# Editing a nanobody against acyl carrier protein

One serine sets acyl carrier protein apart: in bacteria, it bears the arm that holds growing acyl chains. Our target was this small helical protein, and our binder was a nanobody placed against that serine and the surface beside it. All the structures and outcomes here came from computer prediction, and none from an experiment.

The target: MIRKEVLNNINDIFNDIFNDESIVITEASSAKDIDEWDSLNNIQIVVAVEKKFKIRFKASEISGWNNVGEMCDSIETLLQQK

The starting nanobody: QVQLVESGGGSVQAGGSLRLSCAASGSTSRIELMGWFRQAPGKEREGVAALFTEDGATYYANSVKGRFTVSLDNAKNTVYLQMNSLKPEDTALYYCAALVPGEGEYRSGDWMDYWGQGTQVTVSA

Structure prediction before any mutation:
């Protein structure tokens, strides 16, 4: 799965969770950019990503991401280890 | 399987407090995350608070941060939601939910694996 496809799947998850099809996610996106993005729906996003890609993040990975691009790096790494 | 039973709902005036309880039974050792959700009339169900069972880390929606506290009593398999400084906007049916790793697939709007029946919280002005 290429990087752009990973990002598109993440964008779909955000649109669904926030019930807002106008949200556009980029690699630079972070909680600073999206007012609705709080600590709880961050976990909801993580769970949705884990189920979508059939992967499991470590807590240290989740707490270390500064933006969506770093989440994508973790996803791609875990997918390669499959 | 996991069964979840909420209690502690009721009516209270703005500024008041309530404590919700959620007793879990069944295959509870497999639960990774427990949380509270709420649904006001005519609105989508939204997350309120969640707790990871392994390390006790807690997470809150911005709308309740500083007012609500989620906690877990492992001995009783019971998660609590302490709700302080309640506002009329907090009026909703409150649900307990649990996530078990490796169960379920991604489903739009339904990311937890087990849900309780709900307990009503009503906050009057």
């Amino acid at each position: 799965m290429i990087r752009k496809e990973v990002l598109n799947n993440i964008n779909d998850i955000f649109n669904d969770i926030f019930n807002d099809e106008s949200i556009v996610i980029t690699e630079a996106s972070s909680a600073k950019d999206i007012d609705e993005w709080d600590s709880l729906n961050n976990i909801q996003i993580v769970v949705a990503v884990e189920k979508k890609f059939k992967i499991r993040f470590k807590a240290s990975e989740i707490s270390g991401w500064n933006n969506v691009g770093e989440m994508c790096d973790s996803i791609e790494t875990l997918l390669q280890q499959k | 399987q996991v069964q979840l039973v909420e209690s502690g709902g009721g009516s209270v005036q703005a500024g008041g407090s309530l404590r919700l309880s959620c007793a879990a039974s069944g295959s509870t050792s497999r639960i990774e995350l427990m949380g509270w959700f709420r649904q006001a009339p005519g609105k989508e169900r939204e997350g309120v608070a969640a707790l990871f069972t392994e390390d006790g880390a807690t997470y809150y929606a911005n709308s309740v941060k500083g007012r609500f506290t989620v906690s877990l009593d492992n001995a009783k398999n019971t998660v609590y939601l302490q709700m302080n400084s309640l506002k009329p906007e907090d009026t909703a049916l409150y649900y307990c939910a649990a996530l078990v790793p490796g169960e379920g697939e991604y489903r739009s709007g339904d990311w937890m694996d087990y849900w309780g029946q709900g307990t009503q919280v009503t906050v009057s002005a």

Numbering runs sequentially along each chain, without an antibody scheme. The serine was target S39, and nearby lay the target's hydrophobic L40, I43 and V47, with the charged D16, E50, K51 and R56 around them. Each trial edited the binder and was compared with the best design so far, which we will call the template.

## Trial 1: F52D+Y59K+L99F

We began with three packing residues. In CDR2, F52 rested on target I43, and Y59 covered target S39, L40 and I43. In CDR3, L99 met target V47. The calculation disfavored the variant, which had no reliable pose. Charges probably suited this hydrophobic patch poorly, though no edit could be blamed individually.

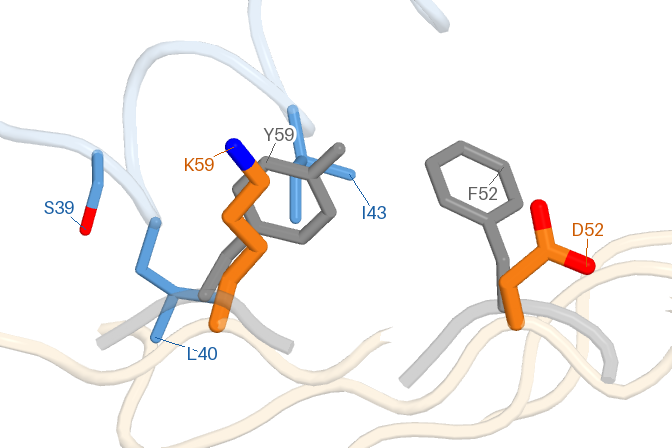
Y59K and F52D near target S39, L40 and I43, with old side chains gray, new ones orange and target residues blue. Here and below, any dashes link polar atoms that lie close in one sampled model; the text follows the consensus of the predictions, so the two can differ.

## Trial 2: Y59E+L99F+Y106H

Y59 and L99 were edited again, now with CDR3's Y106, which packed on target I13, A48 and K51 and hydrogen-bonded to D16. This was a poorer predicted binder, and its placement was uncertain. It shared with trial 1 a charge at 59 and a ring at 99, making both suspects.

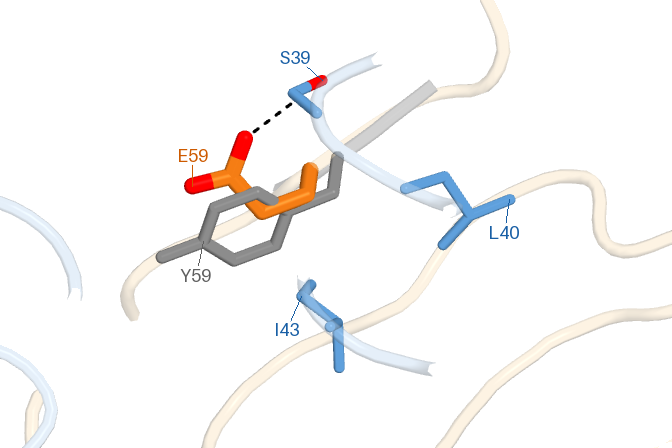
Y59E beside target S39, L40 and I43.

## Trial 3: W111H

W111, in CDR3, lay on target Q44 and V47 and made a backbone hydrogen bond to K51. The calculation had no real preference. Histidine hydrogen-bonded to target D16 and packed on I17 and A48, perhaps trading one useful set of contacts for another.

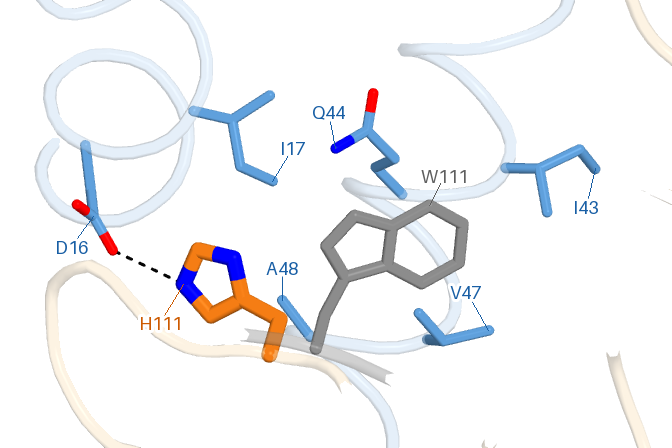
W111H among target D16, I17, Q44, V47 and A48.

## Trial 4: E32D+T58S+D110F

In CDR1, E32 formed a salt bridge with target R56, while T58 and D110 had no lasting target contact. Predicted binding held level. Aspartate kept the bridge, and the other two positions stayed unengaged. A backbone hydrogen bond to target K51 passed from binder W111 to E103.

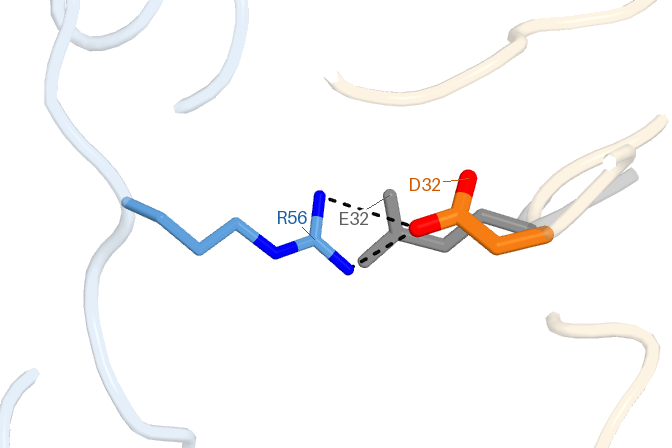
E32D beside target R56.

## Trial 5: E105D+S108T

Within CDR3, E105 grazed target K51, and S108 hydrogen-bonded to target D16. The pair was neither favored nor disfavored by the calculation. D105 only brushed target K51 and K54, and T108 lost the hydrogen bond, which therefore seemed dispensable here.

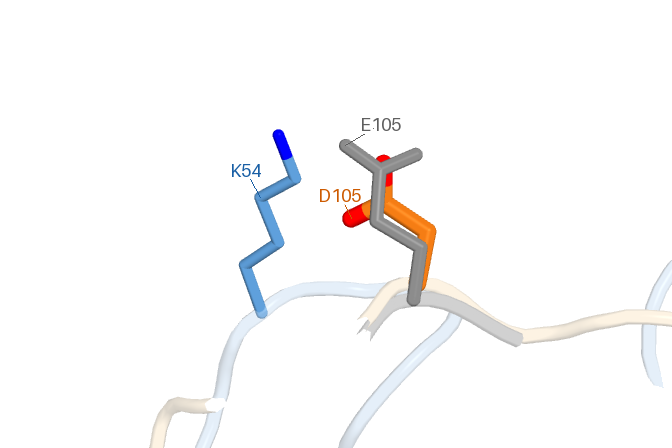
E105D beside target K54.

## Trial 6: F52L+Y59R+D113E

Here we returned to the CDR2 rings over target I43, together with CDR3's D113, which formed a salt bridge with target K51. The result was a far poorer predicted binder, with no dependable pose. Two edits were fairly conservative, so suspicion fell again on a charge at 59, without proof.

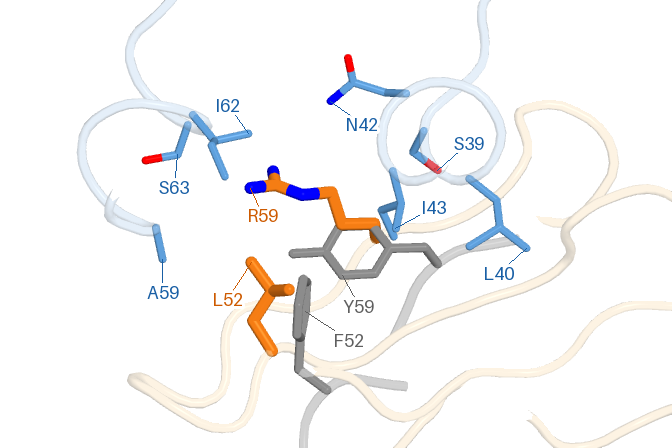
Y59R and F52L near target S39, L40, I43 and A59.

## Trial 7: Y106S+R107G+S108V

Y106 packed around target A48 and, like S108, hydrogen-bonded to D16; R107 had no regular partner. The calculation rated the variant about equal to the template. S106 and G107 made no stable contact, and V108 only skimmed target D16. Perhaps the tyrosine had been contributing less than its contacts suggested.

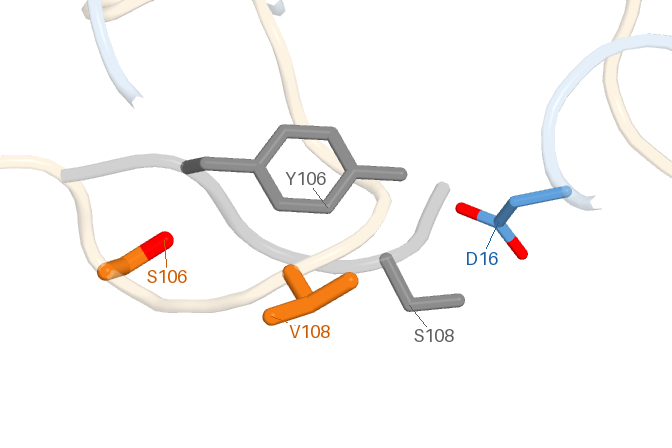
Y106S and S108V near target D16, with the old binder overlaid on the new pose.

## Trial 8: F52W+Y106F+D113F

These edits touched F52 on target I43, Y106 by target A48 and D16, and D113 at its bridge to target K51. The calculation strongly disfavored the combination and gave it no trustworthy pose. Crowding at 52 or the loss of the acid at 113 could have mattered, but the effects could not be separated.

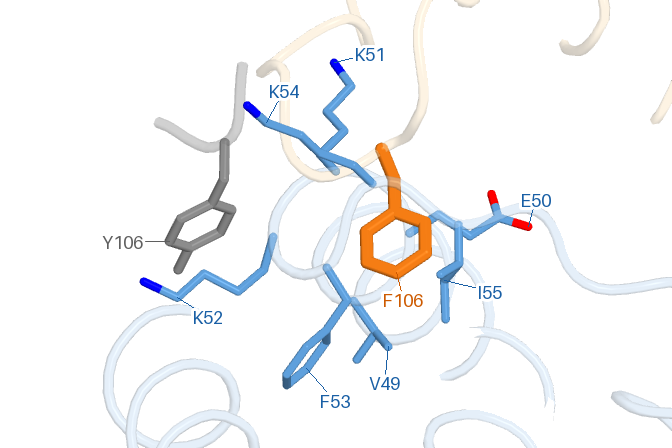
Y106F near target E50, K51 and K52, with the variant overlaid on the earlier design's pose.

## Trial 9: P101Y

P101, in CDR3, leaned against target R56. Its replacement was neither a better nor a poorer predicted binder. Tyrosine packed on the same arginine, suggesting room for quite different rings there.

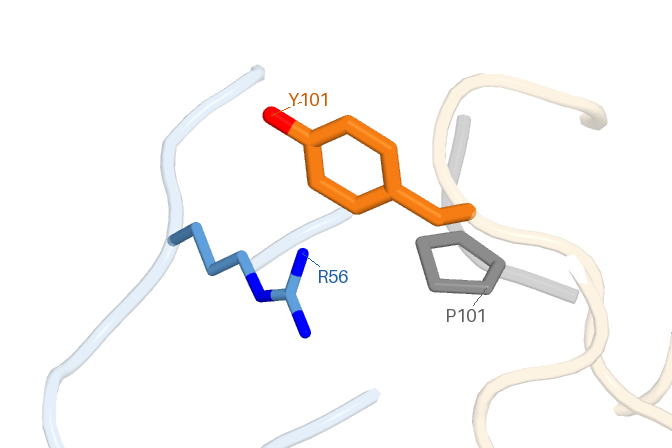
P101Y against target R56.

## Trial 10: E32D

Now E32, the partner of target R56, was shortened on its own. The prediction hardly moved. As in trial 4, the salt bridge survived, so either acid apparently had enough reach.

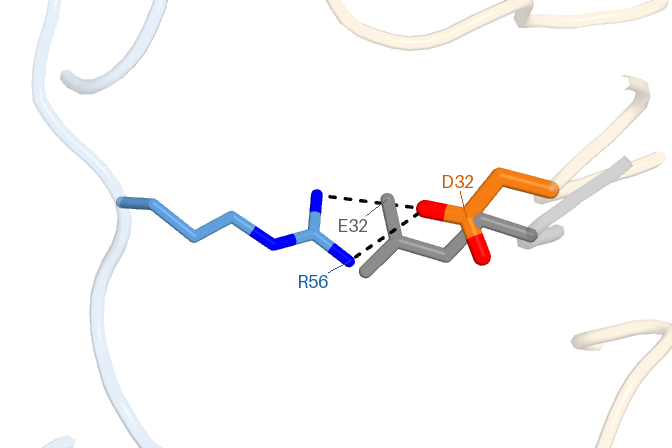
E32D with target R56.

## Trial 11: W111S

Next, the large ring on target Q44 and V47 gave way to serine. The calculation was indifferent. S111 still touched target V47 and kept the backbone bond to K51, implying that the tryptophan's bulk was not essential.

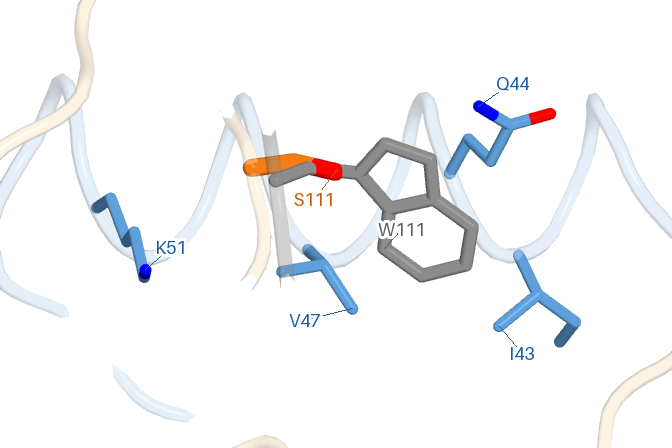
W111S near target Q44, V47 and K51.

## Trial 12: A50W+P101Q+Y106L

A50, in CDR2, just reached target L40, while P101 met target R56 and Y106 lay by target A48 and K51. This set was disfavored by the calculation, and no convincing pose emerged. Since 101 and 106 had tolerated other changes, the much larger side chain at 50 was a plausible cause.

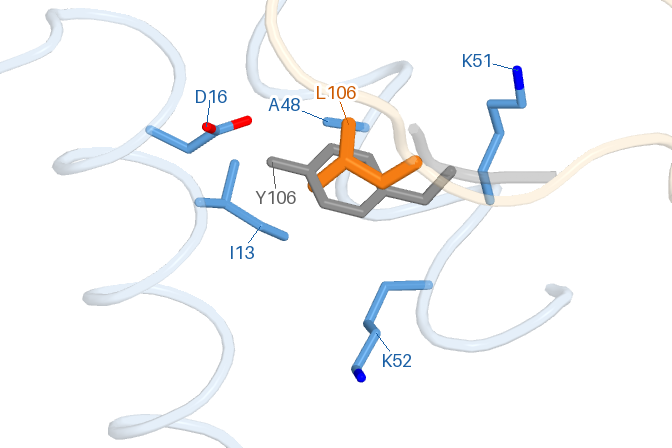
Y106L near target I13, D16, A48 and K51.

## Trial 13: R30S

R30 sat in CDR1 without a persistent target contact. We obtained an equivalent predicted binder. Serine also found no partner, as one might expect outside the interface.

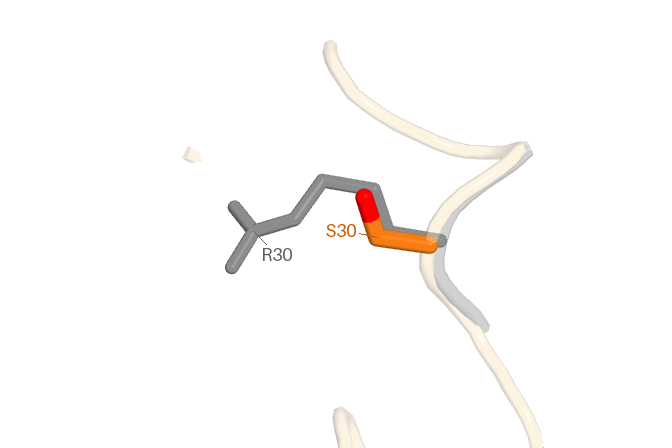
R30S, with no target residue close enough to draw.

## Trial 14: E103D+W111L

CDR3's E103 brushed target K51, and W111 covered target Q44 and V47. Neither variant nor template was clearly favored. D103 drew away, while L111 preserved the tryptophan's contacts and added target A48. Position 111 again looked permissive.

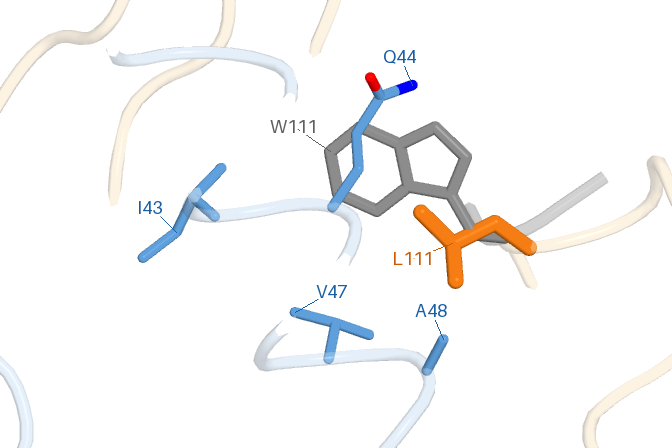
W111L against target Q44, V47 and A48.

## Trial 15: F52M+Y106F

The starting design was still the template, with F52 on target I43, and Y106 on target I13, A48 and K51 and hydrogen-bonded to D16. This pair gave a better predicted binder and became the new template.

M52 kept the I43 contact. F106 gave up target D16 and I13 and packed on I17, Q44, V47, A48 and K51. Binder S108 gained packing on target I17 and a backbone hydrogen bond to Q44, while W111 lost its bond to K51. Removing the hydroxyl may have let the ring settle onto more hydrophobic surface. Yet Y106F had also been in trial 8, so its company mattered, and neither edit earned sole credit.

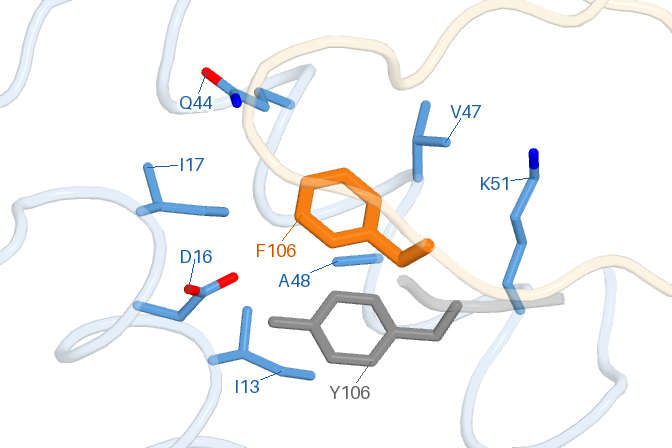
Y106F among target D16, I17, Q44, V47, A48 and K51.

## Trial 16: E32Y

In this template, E32 packed against and formed a salt bridge with target R56, but also lay near the like charge of target E50. The calculation favored the edit, and it was carried forward. Tyrosine hydrogen-bonded to E50 and packed on both E50 and R56. It probably turned a repulsion into an attraction, which aspartate, still an acid, could not have done.

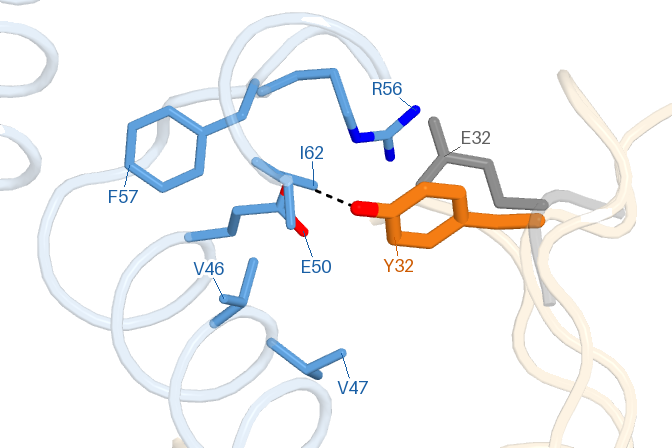
Y32 after the E32Y edit, near target E50, R56 and F57.

## Trial 17: A57S+G109A+M112F

None of these residues, A57 in CDR2 or G109 and M112 in CDR3, held a steady target contact in the template. Together the edits made a better predicted binder, and all three joined the template. The new side chains also stayed clear, although binder W111 gained packing on target I43. The loops may have been subtly reshaped, but the contacts did not really explain the gain.

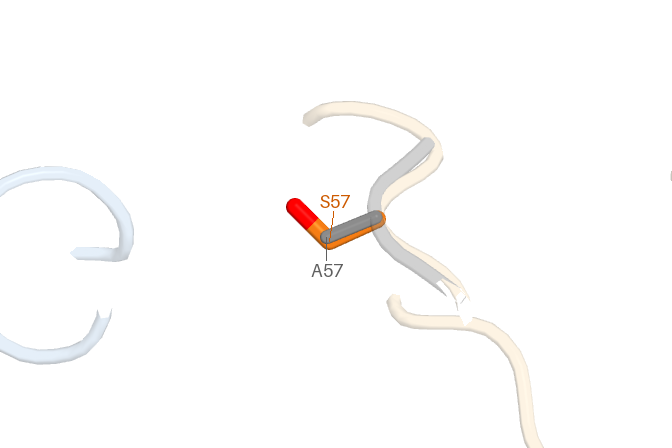
A57S, with no target residue near enough to show.

## Trial 18: L99Y

L99, packed on target V47, was now edited alone. The change was heavily disfavored by the calculation. Y99 retained V47, reached target K51 and hydrogen-bonded to E50. However, binder Y32 lost E50 and bonded to the backbone of target F57, and S108 lost target D16. A regained bridge from binder D113 to target K51 did not compensate. The ring was probably too bulky and displaced its neighbors, consistent with the two disfavored variants carrying L99F.

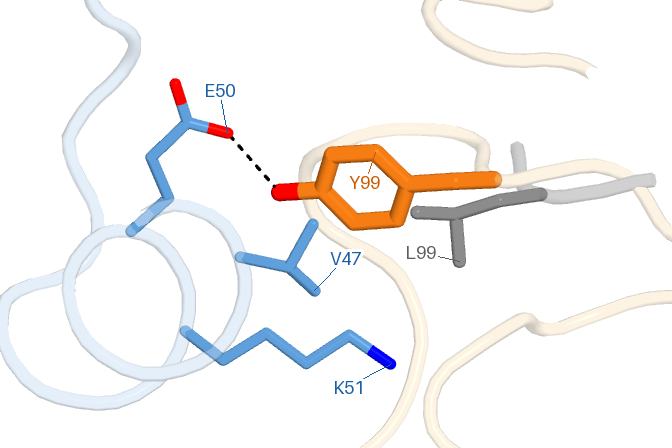
L99Y near target V47, E50 and K51.

## Trial 19: E54D+Y59S

In CDR2, E54 packed on target A59, and the binder's Y59 still spanned target S39, L40 and I43. Out came a much poorer predicted binder. D54 only grazed A59. Binder S59 touched target S39 and L40 and hydrogen-bonded to the S39 backbone, but no longer reached I43, while binder M52 picked up target I62. Lost hydrophobic cover was a likely cause, though the edits were never separated.

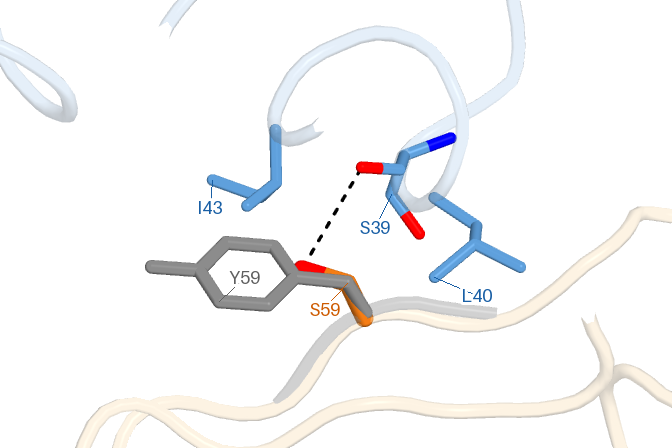
Y59S beside target S39, L40 and I43.

## The resulting design and its interface

The best design came from trial 17 and carried E32Y+F52M+A57S+Y106F+G109A+M112F. It was a far better predicted binder than the start, with a confidently modelled interface.

Its sequence: QVQLVESGGGSVQAGGSLRLSCAASGSTSRIYLMGWFRQAPGKEREGVAALMTEDGSTYYANSVKGRFTVSLDNAKNTVYLQMNSLKPEDTALYYCAALVPGEGEFRSADWFDYWGQGTQVTVSA

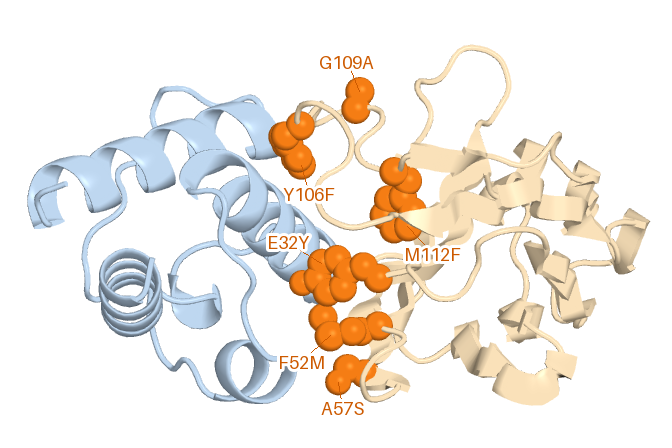
The whole final complex, with the target pale blue, the binder pale orange and the side chains that differ from the start as orange spheres.

So what did this target want? The predictions favored hydrophobic cover along its helix from L40 to A48. Binder Y59 covered S39, L40 and I43, a compact leucine at 99 met V47, and F106 lay between I17 and K51. W111 added packing, though that position accepted smaller residues in the starting design.

At the edges, the predictions favored a neutral, hydrogen-bonding ring at binder position 32, facing target E50 and R56. The binder's M52 ended up against target A59, and its framework residues Y60 and N62 held target D38, S39 and L40 through hydrogen bonds involving the backbone.

The clearest thing to avoid was a ring at binder position 99. Every variant with a charged or small residue at 59 was also disfavored, though always alongside other edits. Above all, the predictions favored new contacts that left the useful ones around them in place.